User: The target is the synovial sarcoma associated SS18 protein from Echinococcus, possibly just one domain, and the binder is an antibody Fv. How does the starting design sit on it?

Target: MSWIIGTGEPPNKFTIGRIMDENDLLLDVINNKLAAGNFVDAASYQMVLQRNLVYLLGLSAQSKSPR

Starting design: VH: QVQLQETGGGLVQPGGSMKISCVTSGFDFSLRSMSWVRQSPGKGLEWVAEIQDEYDGYTTYYAPSVKGRFTVSRDDSQNMVYLQMNNLRAEDTGIYYCAQVRFLSSSLAYWGQGTTVTVSS VL: DIVLTQTPLTLPVSPGQRATISCRASQSVLKRLYNLLNWYQQKPGQPPKLLVHAGLALASGVPARFSGSGSGTDFTLTIHPVEPEDFATYYCQQSLEYPWTFGGGTKLEIK

Co-folded model of the target and the binder:
């Protein structure tokens, strides 16, 4: 699961940067899994990426990010 | 553009001390852990020390070969990381790189060009 | 400490061929979703450059002819086709537990 989502921890100045680092890694892992034909594994990582993206959209709608 | 530049290397006698520095730009330094890695002639790479960012409380870690002799520190207002090296030994000779640590993978995403430390009598 | 053993120490190949470099860890480097195993390329007179992070993921800007594979204890860096600019020394590195450790390196040489 995502590094922060579901923890109840309020966002801070590190939150967006760390989620973006995870997203970059998730994208690279997903691309590798798809190229290798590991579609079930890829789907699991895609779900984590999707939840992270939804979370980031919520933050940008509610607050100014220090990004 | 991410840039890292090490300075302060040189020749030092065994038992001596030296402080090396790394100035950084092109990223938010306060949000990143930083590592020192060294490389000696004929040897491979050896991780030396790390200082974590504010989120992780500026926690420091050291390789067993340098623990108790080396101190890593940072100045987030100047985008600088430092390595104080005491009681130097011949086996500490090498090129010292600073590197930016990526969250989660803890991969060393960007490296400086290195500064050479030579410990010789 | 986690020991990383790279094989071979020297790998002669011709441009256009496939190069396969192995890294074996003394214990699993898998933490949750990610294998904490990274690969670096180093050319003479230059610092190392990150190629692969989390065992499998190409770092930004790395050509698609590089690929990482493996899980747990056994990891492979593959270059296909090998280009003239790929002749360099390659290192694996684990980031599961301190101290971070590197493999001994594999020198890719022109055959």
């Amino acid at each position: 699961m995502s590094w922060i989502i579901g923890t109840g921890e309020p966002p801070n100045k590190f939150t967006i940067g760390r989620i973006m680092d995870e997203n970059d890694l998730l994208l690279d892992v997903i691309n590798n899994k798809l190229a290798a034909g590991n579609f079930v594994d890829a789907a699991s990582y895609q779900m984590v990426l999707q939840r992270n993206l939804v979370y980031l959209l919520g933050l940008s709608a509610q607050s100014k990010s220090p990004r | 553009q991410v840039q890292l530049q090490e300075t302060g290397g040189g020749l030092v006698q065994p038992g001596g001390s030296m402080k090396i520095s790394c100035v950084t730009s092109g990223f938010d330094f306060s949000l990143r852990s930083m590592s020192w890695v060294r490389q000696s002639p004929g040897k491979g790479l050896e991780w030396v020390a790390e200082i974590q960012d504010e989120y992780d409380g500026y926690t420091t870690y050291y390789a067993p070969s340098v623990k108790g002799r080396f101190t890593v520190s940072r100045d987030d207002s100047q985008n600088m990381v430092y390595l104080q090296m005491n009681n130097l030994r011949a086996e500490d000779t090498g090129i010292y790189y600073c590197a930016q640590v990526r969250f989660l993978s803890s991969s060393l995403a960007y490296w400086g060009q290195g500064t050479t430390v030579t410990v010789s009598s | 400490d986690i020991v990383l053993t790279q094989t071979p120490l020297t790998l002669p190949v011709s441009p256009g061929q496939r190069a396969t470099i192995s890294c074996r860890a003394s214990q699993s480097v898998l933490k949750r979703l990610y294998n904490l195993l990274n690969w670096y390329q180093q050319k003479p007179g230059q610092p190392p450059k990150l190629l692969v992070h989390a065992g499998l993921a190409l770092a930004s800007g790395v050509p698609a002819r590089f690929s990482g594979s493996g899980s747990g204890t056994d990891f492979t860096l593959t270059i296909h086709p090998v280009e003239p600019e790929d002749f360099a020394t390659y290192y694996c590195q684990q980031s599961l537990e301190y101290p971070w450790t590197f493999g001994g390196g594999t020198k890719l040489e022109i055959k």

Reply: The structures and binding effects here are predicted, not measured, and may be mistaken. Numbering is sequential along each chain.

The site is mostly helical. Heavy-chain CDR-H2 covers target F14 and R18, with D53 and D56 forming salt bridges to R18. Heavy-chain E54, R32 and R102 pair with target K13, D21 and D24, respectively, while F103 lies against target W3, R18 and D21. Light-chain Y34, H53 and A54 gather around target L25.

User: With heavy-chain E to D at position 54, how would the binder fare against the starting baseline?

Reply: Likely on par, so the baseline stays. The shorter side chain still rests on target F14 but loses the salt bridge to K13, suggesting that this pairing is dispensable.

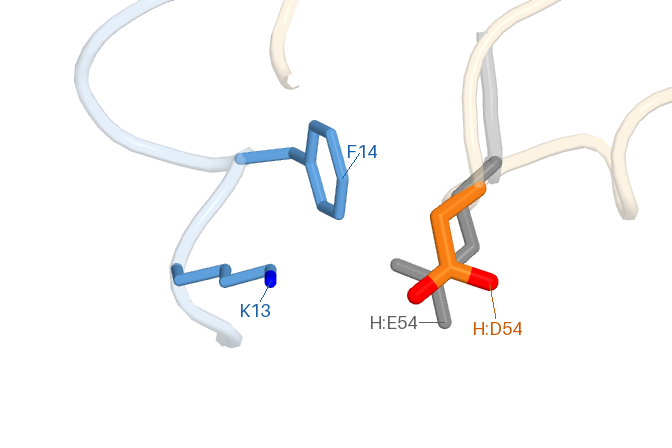
Heavy-chain E to D at position 54 beside target K13 and F14, with the old side chain gray, the new one orange and target residues blue. Only one of the repeated predictions is pictured each time, with dashes for its possible hydrogen bonds; the text counts only contacts that most of the models share.

User: Verdict on heavy-chain R to S at position 32 with Y to E at position 55?

Reply: Predicted neutral, and neither is kept. S32 gives up the salt bridge to target D21. E55 loses the tyrosine's contacts with target W3 and E9, but stays on F14, hydrogen-bonds to N12 and forms a salt bridge with R18. Gains and losses may cancel.

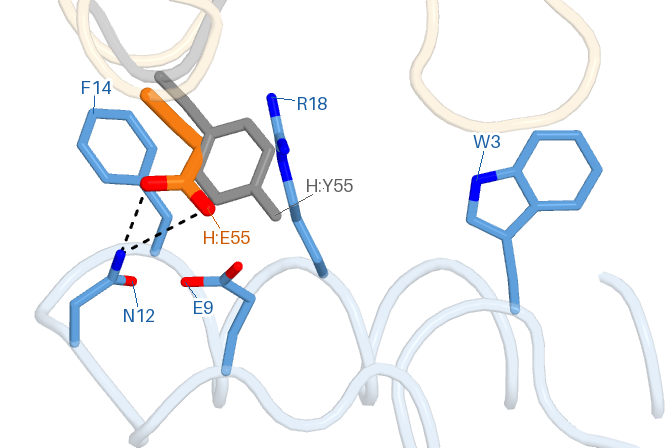
Heavy-chain Y to E at position 55, with target W3, E9, N12, F14 and R18.

User: Is heavy-chain E to R at position 54 with F to E at position 103 an improvement or a regression?

Reply: A predicted regression. No reliable pose emerges, so the new contacts are unknown. Arginine could repel target K13, and glutamate replaces an aromatic ring beside acidic target D21. Either might be responsible.

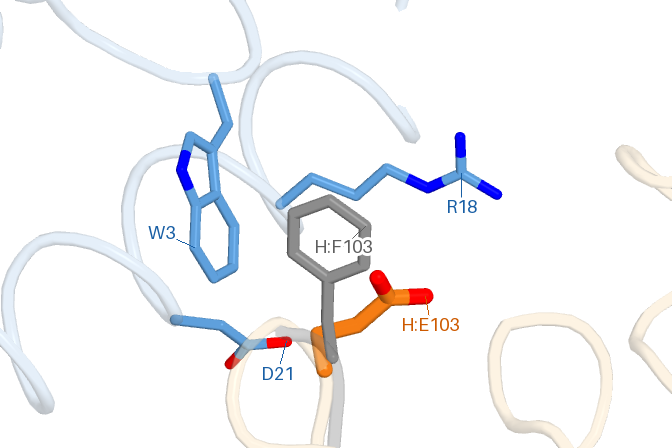
Heavy-chain F to E at position 103, with target W3, R18 and D21.

User: Does affinity rise or fall with heavy-chain S to P at position 30, D to S at position 56 and F to I at position 103, plus light-chain A to G at position 54?

Reply: It is predicted to fall, and the binder's placement is again uncertain. The mutant removes an acid paired with target R18, the ring against W3 and a methyl group against L25, while proline constrains CDR-H1. The blame cannot be divided.

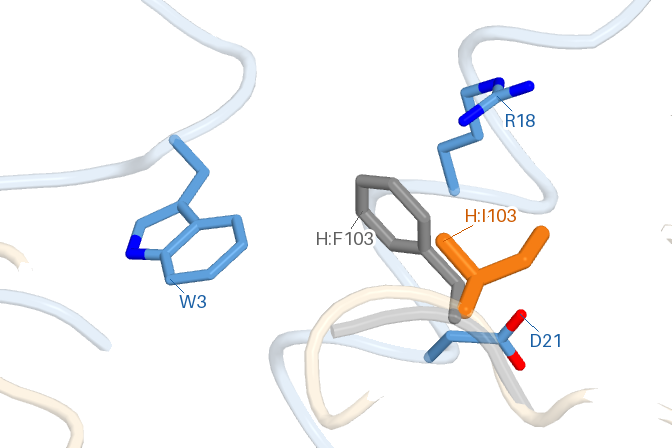
Heavy-chain F to I at position 103, with target W3, R18 and D21.

User: How would heavy-chain Y to L at position 55 with light-chain R to I at position 32 compare with the baseline?

Reply: Likely level, so the baseline stands. Leucine keeps the packing on target F14 and R18 but loses the hydrogen bond to E9. Isoleucine gives up a hydrogen bond to the backbone of target M1 and only grazes M1 and W3. Neither bond appears essential.

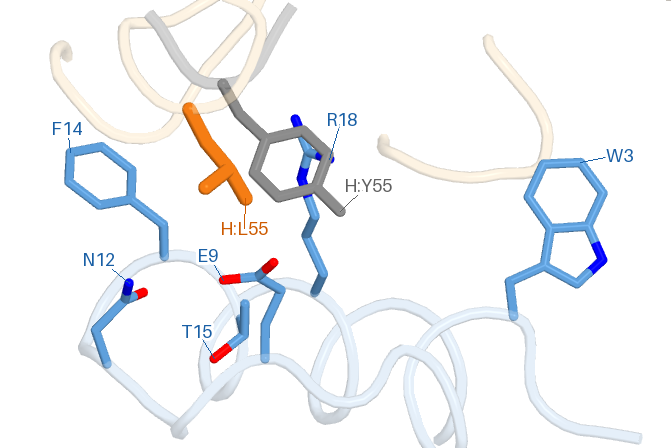
Heavy-chain Y to L at position 55, with target residues including E9, F14 and R18.

User: What is the verdict on heavy-chain S to E at position 30?

Reply: Predicted beneficial, and it becomes the baseline. Both side chains merely brush target F14, so direct contacts do not explain the gain. Elsewhere, heavy-chain R102 adds a salt bridge to target D21, and light-chain L56 meets target V29.

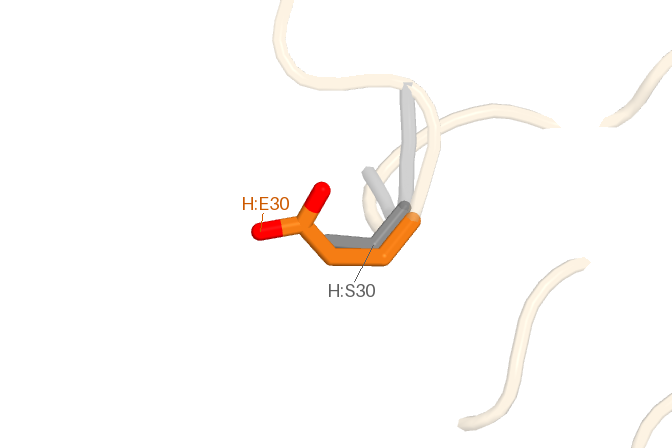
Heavy-chain S to E at position 30, with no target residue close enough to draw.

User: Is light-chain A to M at position 54 a step forward or back?

Reply: A predicted step back. Methionine touches target L25 as alanine does, but heavy-chain Y55 loses its hydrogen bond to target E9, and heavy-chain R102 and F103 lose polar contacts with target D21. The extra bulk may shift the whole interface.

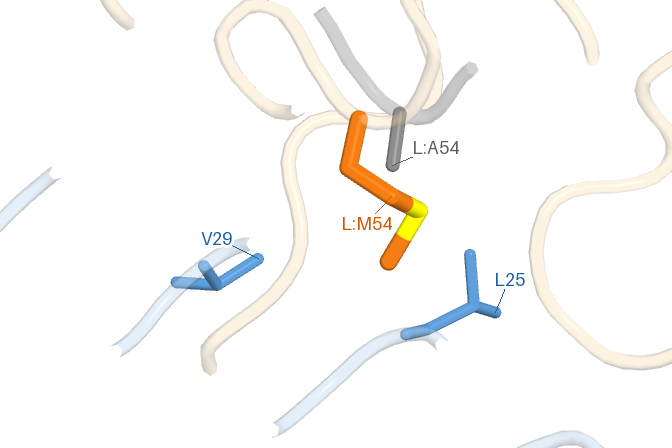
Light-chain A to M at position 54, with target L25 and V29.

User: Does light-chain Y to F at position 34 lose or gain affinity?

Reply: It is expected to lose affinity. The ring still lies on target L25 and L26 and adds V29, but without the hydroxyl it cannot hydrogen-bond to E22. That bond seems worth more than the added packing.

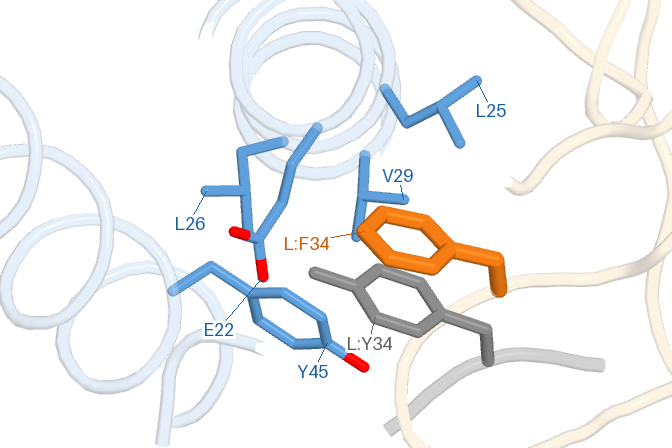
Light-chain Y to F at position 34, with target E22, L25, L26, V29 and Y45.

User: Were the binder to carry heavy-chain Y to R at position 55, how would it fare?

Reply: Likely worse than the baseline. Arginine turns the hydrogen bond with target E9 into a salt bridge, but brings positive charge close to target R18. Repulsion there would fit the tolerance of glutamate and leucine in the earlier double mutants.

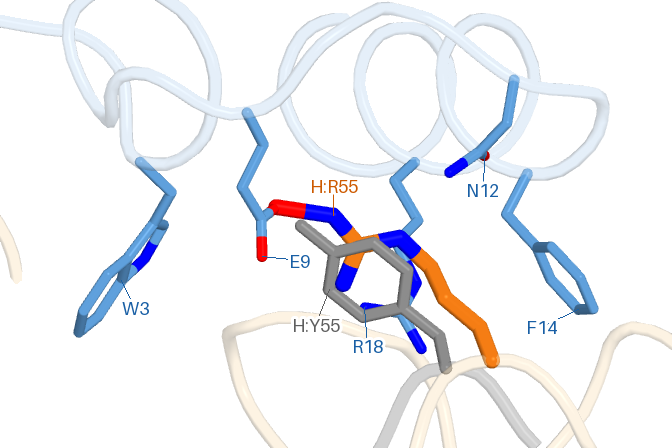
Heavy-chain Y to R at position 55, with target residues including E9, F14 and R18.

User: Verdict on heavy-chain E to D at position 54 with light-chain A to G at position 57?

Reply: Beneficial in the predictions, and both join the baseline. D54 again loses its link to target K13, but heavy-chain E30 now supplies that salt bridge. Glycine loosens the contact with target D28, while light-chain L33 and Y34 gain packing on target Y45. The aspartate alone is neutral in the starting design, but E30 is now present, so the credit is uncertain.

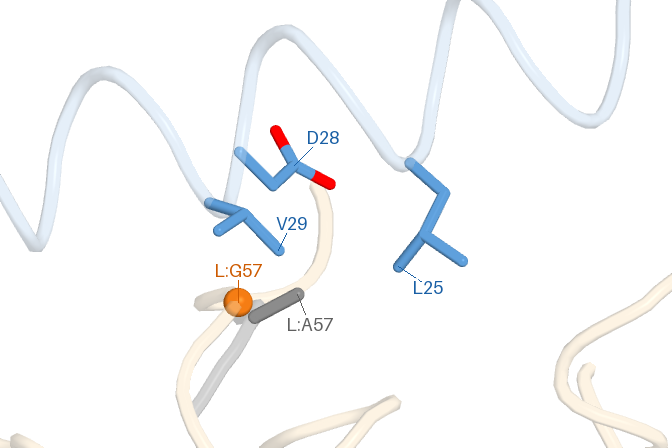
Light-chain A to G at position 57, with target L25, D28 and V29.

User: Is heavy-chain Y to R at position 55 with F to E at position 103 an improvement or a regression?

Reply: A large predicted regression, with no dependable pose. The mutant replaces both rings that lie against target R18, and F103 also covers target W3 and D21. Like charges near R18 and D21 may compound the lost packing.

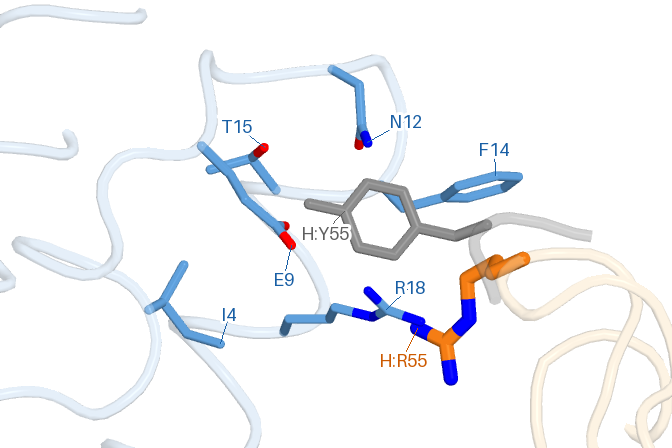
Heavy-chain Y to R at position 55, with target residues including E9, F14, T15 and R18.

User: Is affinity gained or lost with heavy-chain R to Y at position 32 and light-chain L to V at position 56?

Reply: Neither, by prediction, so the baseline holds. Tyrosine replaces the salt bridge to target D21 with a hydrogen bond and packing. Valine keeps the backbone hydrogen bond to target N32 and trades contact with K33 for V29. Both look like roughly even exchanges.

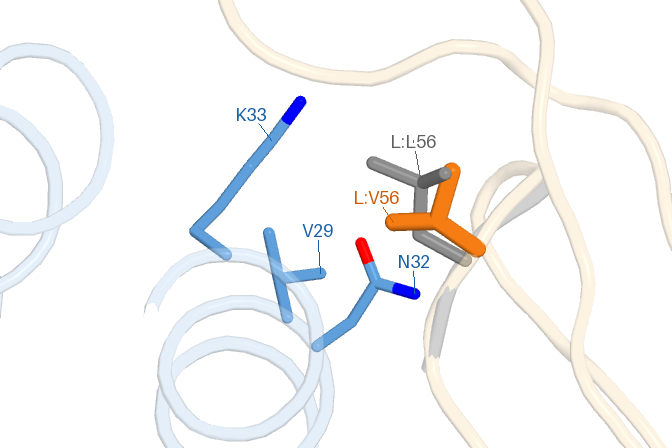
Light-chain L to V at position 56, with target V29, N32 and K33.

User: How would the binder do with heavy-chain L to I at position 31 and D to W at position 56?

Reply: Likely far worse. Isoleucine preserves the packing on target K13 and F14, whereas tryptophan leans on target R18 with no charge to pair with it. The lost salt bridge is the likelier cause, though neither substitution is isolated.

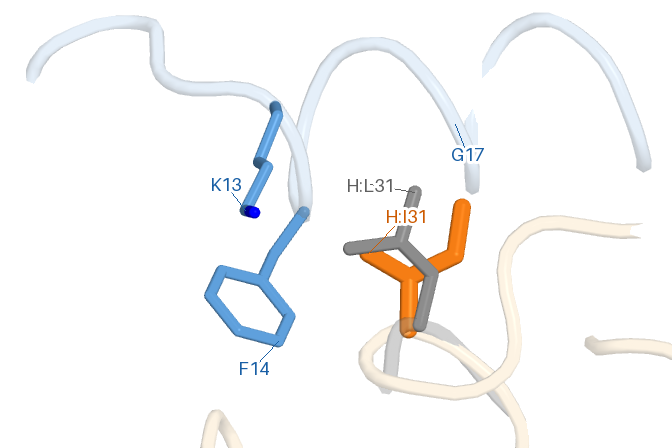
Heavy-chain L to I at position 31, with target K13, F14 and G17.

User: And the verdict on light-chain A to E at position 59?

Reply: Predicted to be strongly detrimental. Alanine only just reaches target D28, and glutamate makes no lasting contact, yet heavy-chain R102 loses its salt bridges to target D21 and D24. Added negative charge near this acidic stretch may displace the binder.

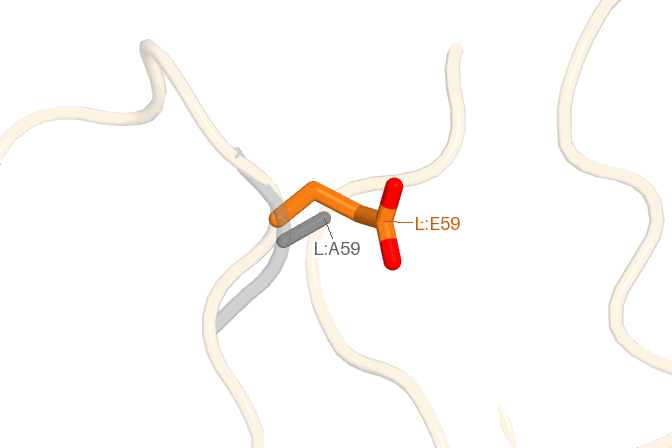
Light-chain A to E at position 59, with the old binder laid onto the new pose and no target residue close enough to draw.

User: Does heavy-chain L to D at position 104 mark an improvement or a regression?

Reply: A modelled regression. Leucine nestles against target W3, E22 and L25. Aspartate loses W3 and sits close to the like-charged target D21, and both salt bridges from heavy-chain R102 disappear. This acidic surface appears to reject another acid.

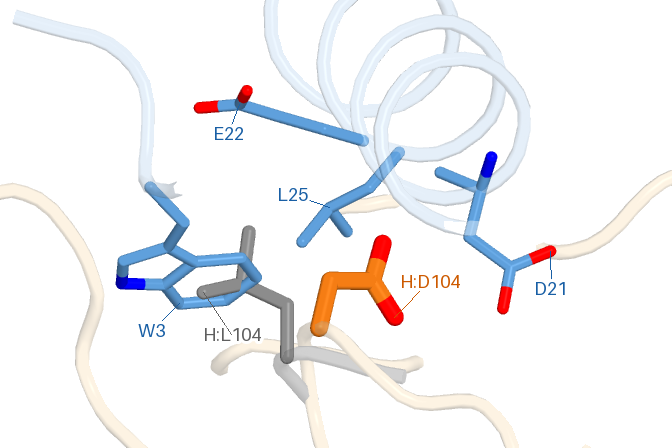
Heavy-chain L to D at position 104, with target W3, D21, E22 and L25.

User: Does affinity rise or fall with heavy-chain D to E at position 54, L to F at position 104 and S to R at position 106, plus light-chain L to V at position 56?

Reply: It is predicted to rise, and all four enter the baseline. F104 keeps target W3 and E22, gives up L25, and adds packing on R18 and a backbone hydrogen bond to D21. Heavy-chain S105 now covers target L25. E54 stays on target F14, and V56 again trades target K33 for V29. R106 has no persistent contact, though its charge may suit the acidic helix. No single substitution can be credited.

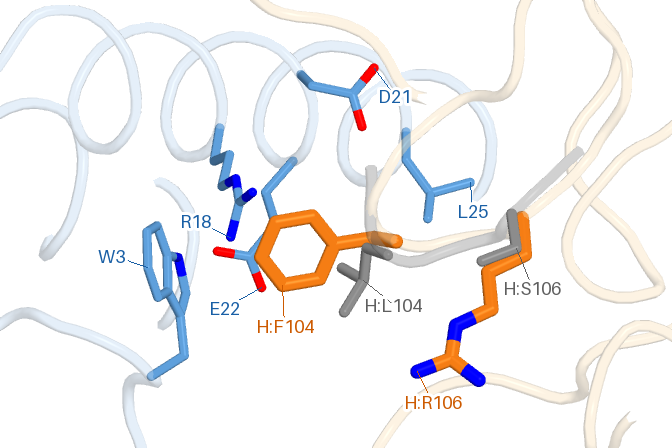
Heavy-chain L to F at position 104 and S to R at position 106, with target W3, R18, D21, E22 and L25.

User: Which design comes out best overall?

Reply: That last mutant, predicted to bind far better than the start, with a confidently modelled interface. It carries heavy-chain E30, F104 and R106 and light-chain V56 and G57, while heavy-chain position 54 is back to E.

Final design: VH: QVQLQETGGGLVQPGGSMKISCVTSGFDFELRSMSWVRQSPGKGLEWVAEIQDEYDGYTTYYAPSVKGRFTVSRDDSQNMVYLQMNNLRAEDTGIYYCAQVRFFSRSLAYWGQGTTVTVSS VL: DIVLTQTPLTLPVSPGQRATISCRASQSVLKRLYNLLNWYQQKPGQPPKLLVHAGVGLASGVPARFSGSGSGTDFTLTIHPVEPEDFATYYCQQSLEYPWTFGGGTKLEIK

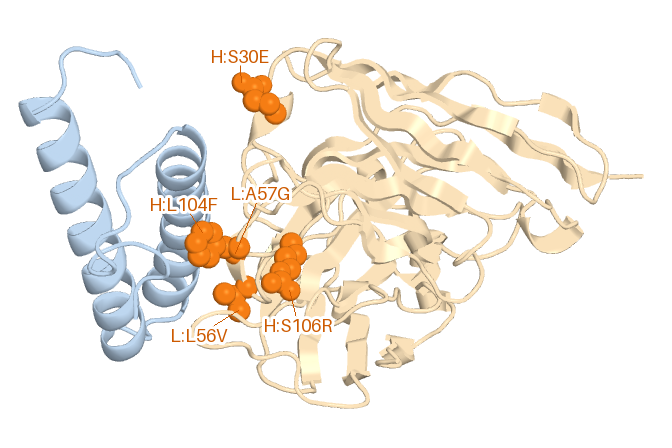
The final complex, with the target pale blue, the binder pale orange and side chains that differ from the start as orange spheres.

User: What does this target want from a binder?

Reply: Around target F14 and R18, the predictions favor acids at heavy-chain positions 53 and 56, with tyrosine or another side chain that packs without positive charge at 55. Glutamate helps at heavy-chain position 30, while 54 accepts either acid.

Along target D21, E22 and D24, they favor heavy-chain R102 for salt bridges and hydrophobic side chains at 103 and 104, both phenylalanine in the best design. Around target L25, they favor light-chain Y34, whose hydroxyl reaches target E22, and alanine at light-chain position 54. Leucine or valine at light-chain position 56 sits well against target N32.

They disfavor arginine at heavy-chain position 55, extra bulk at light-chain position 54, and acids at heavy-chain position 104 or light-chain position 59. Replacing heavy-chain D56 or F103 also looks risky, though that evidence comes only from combined substitutions.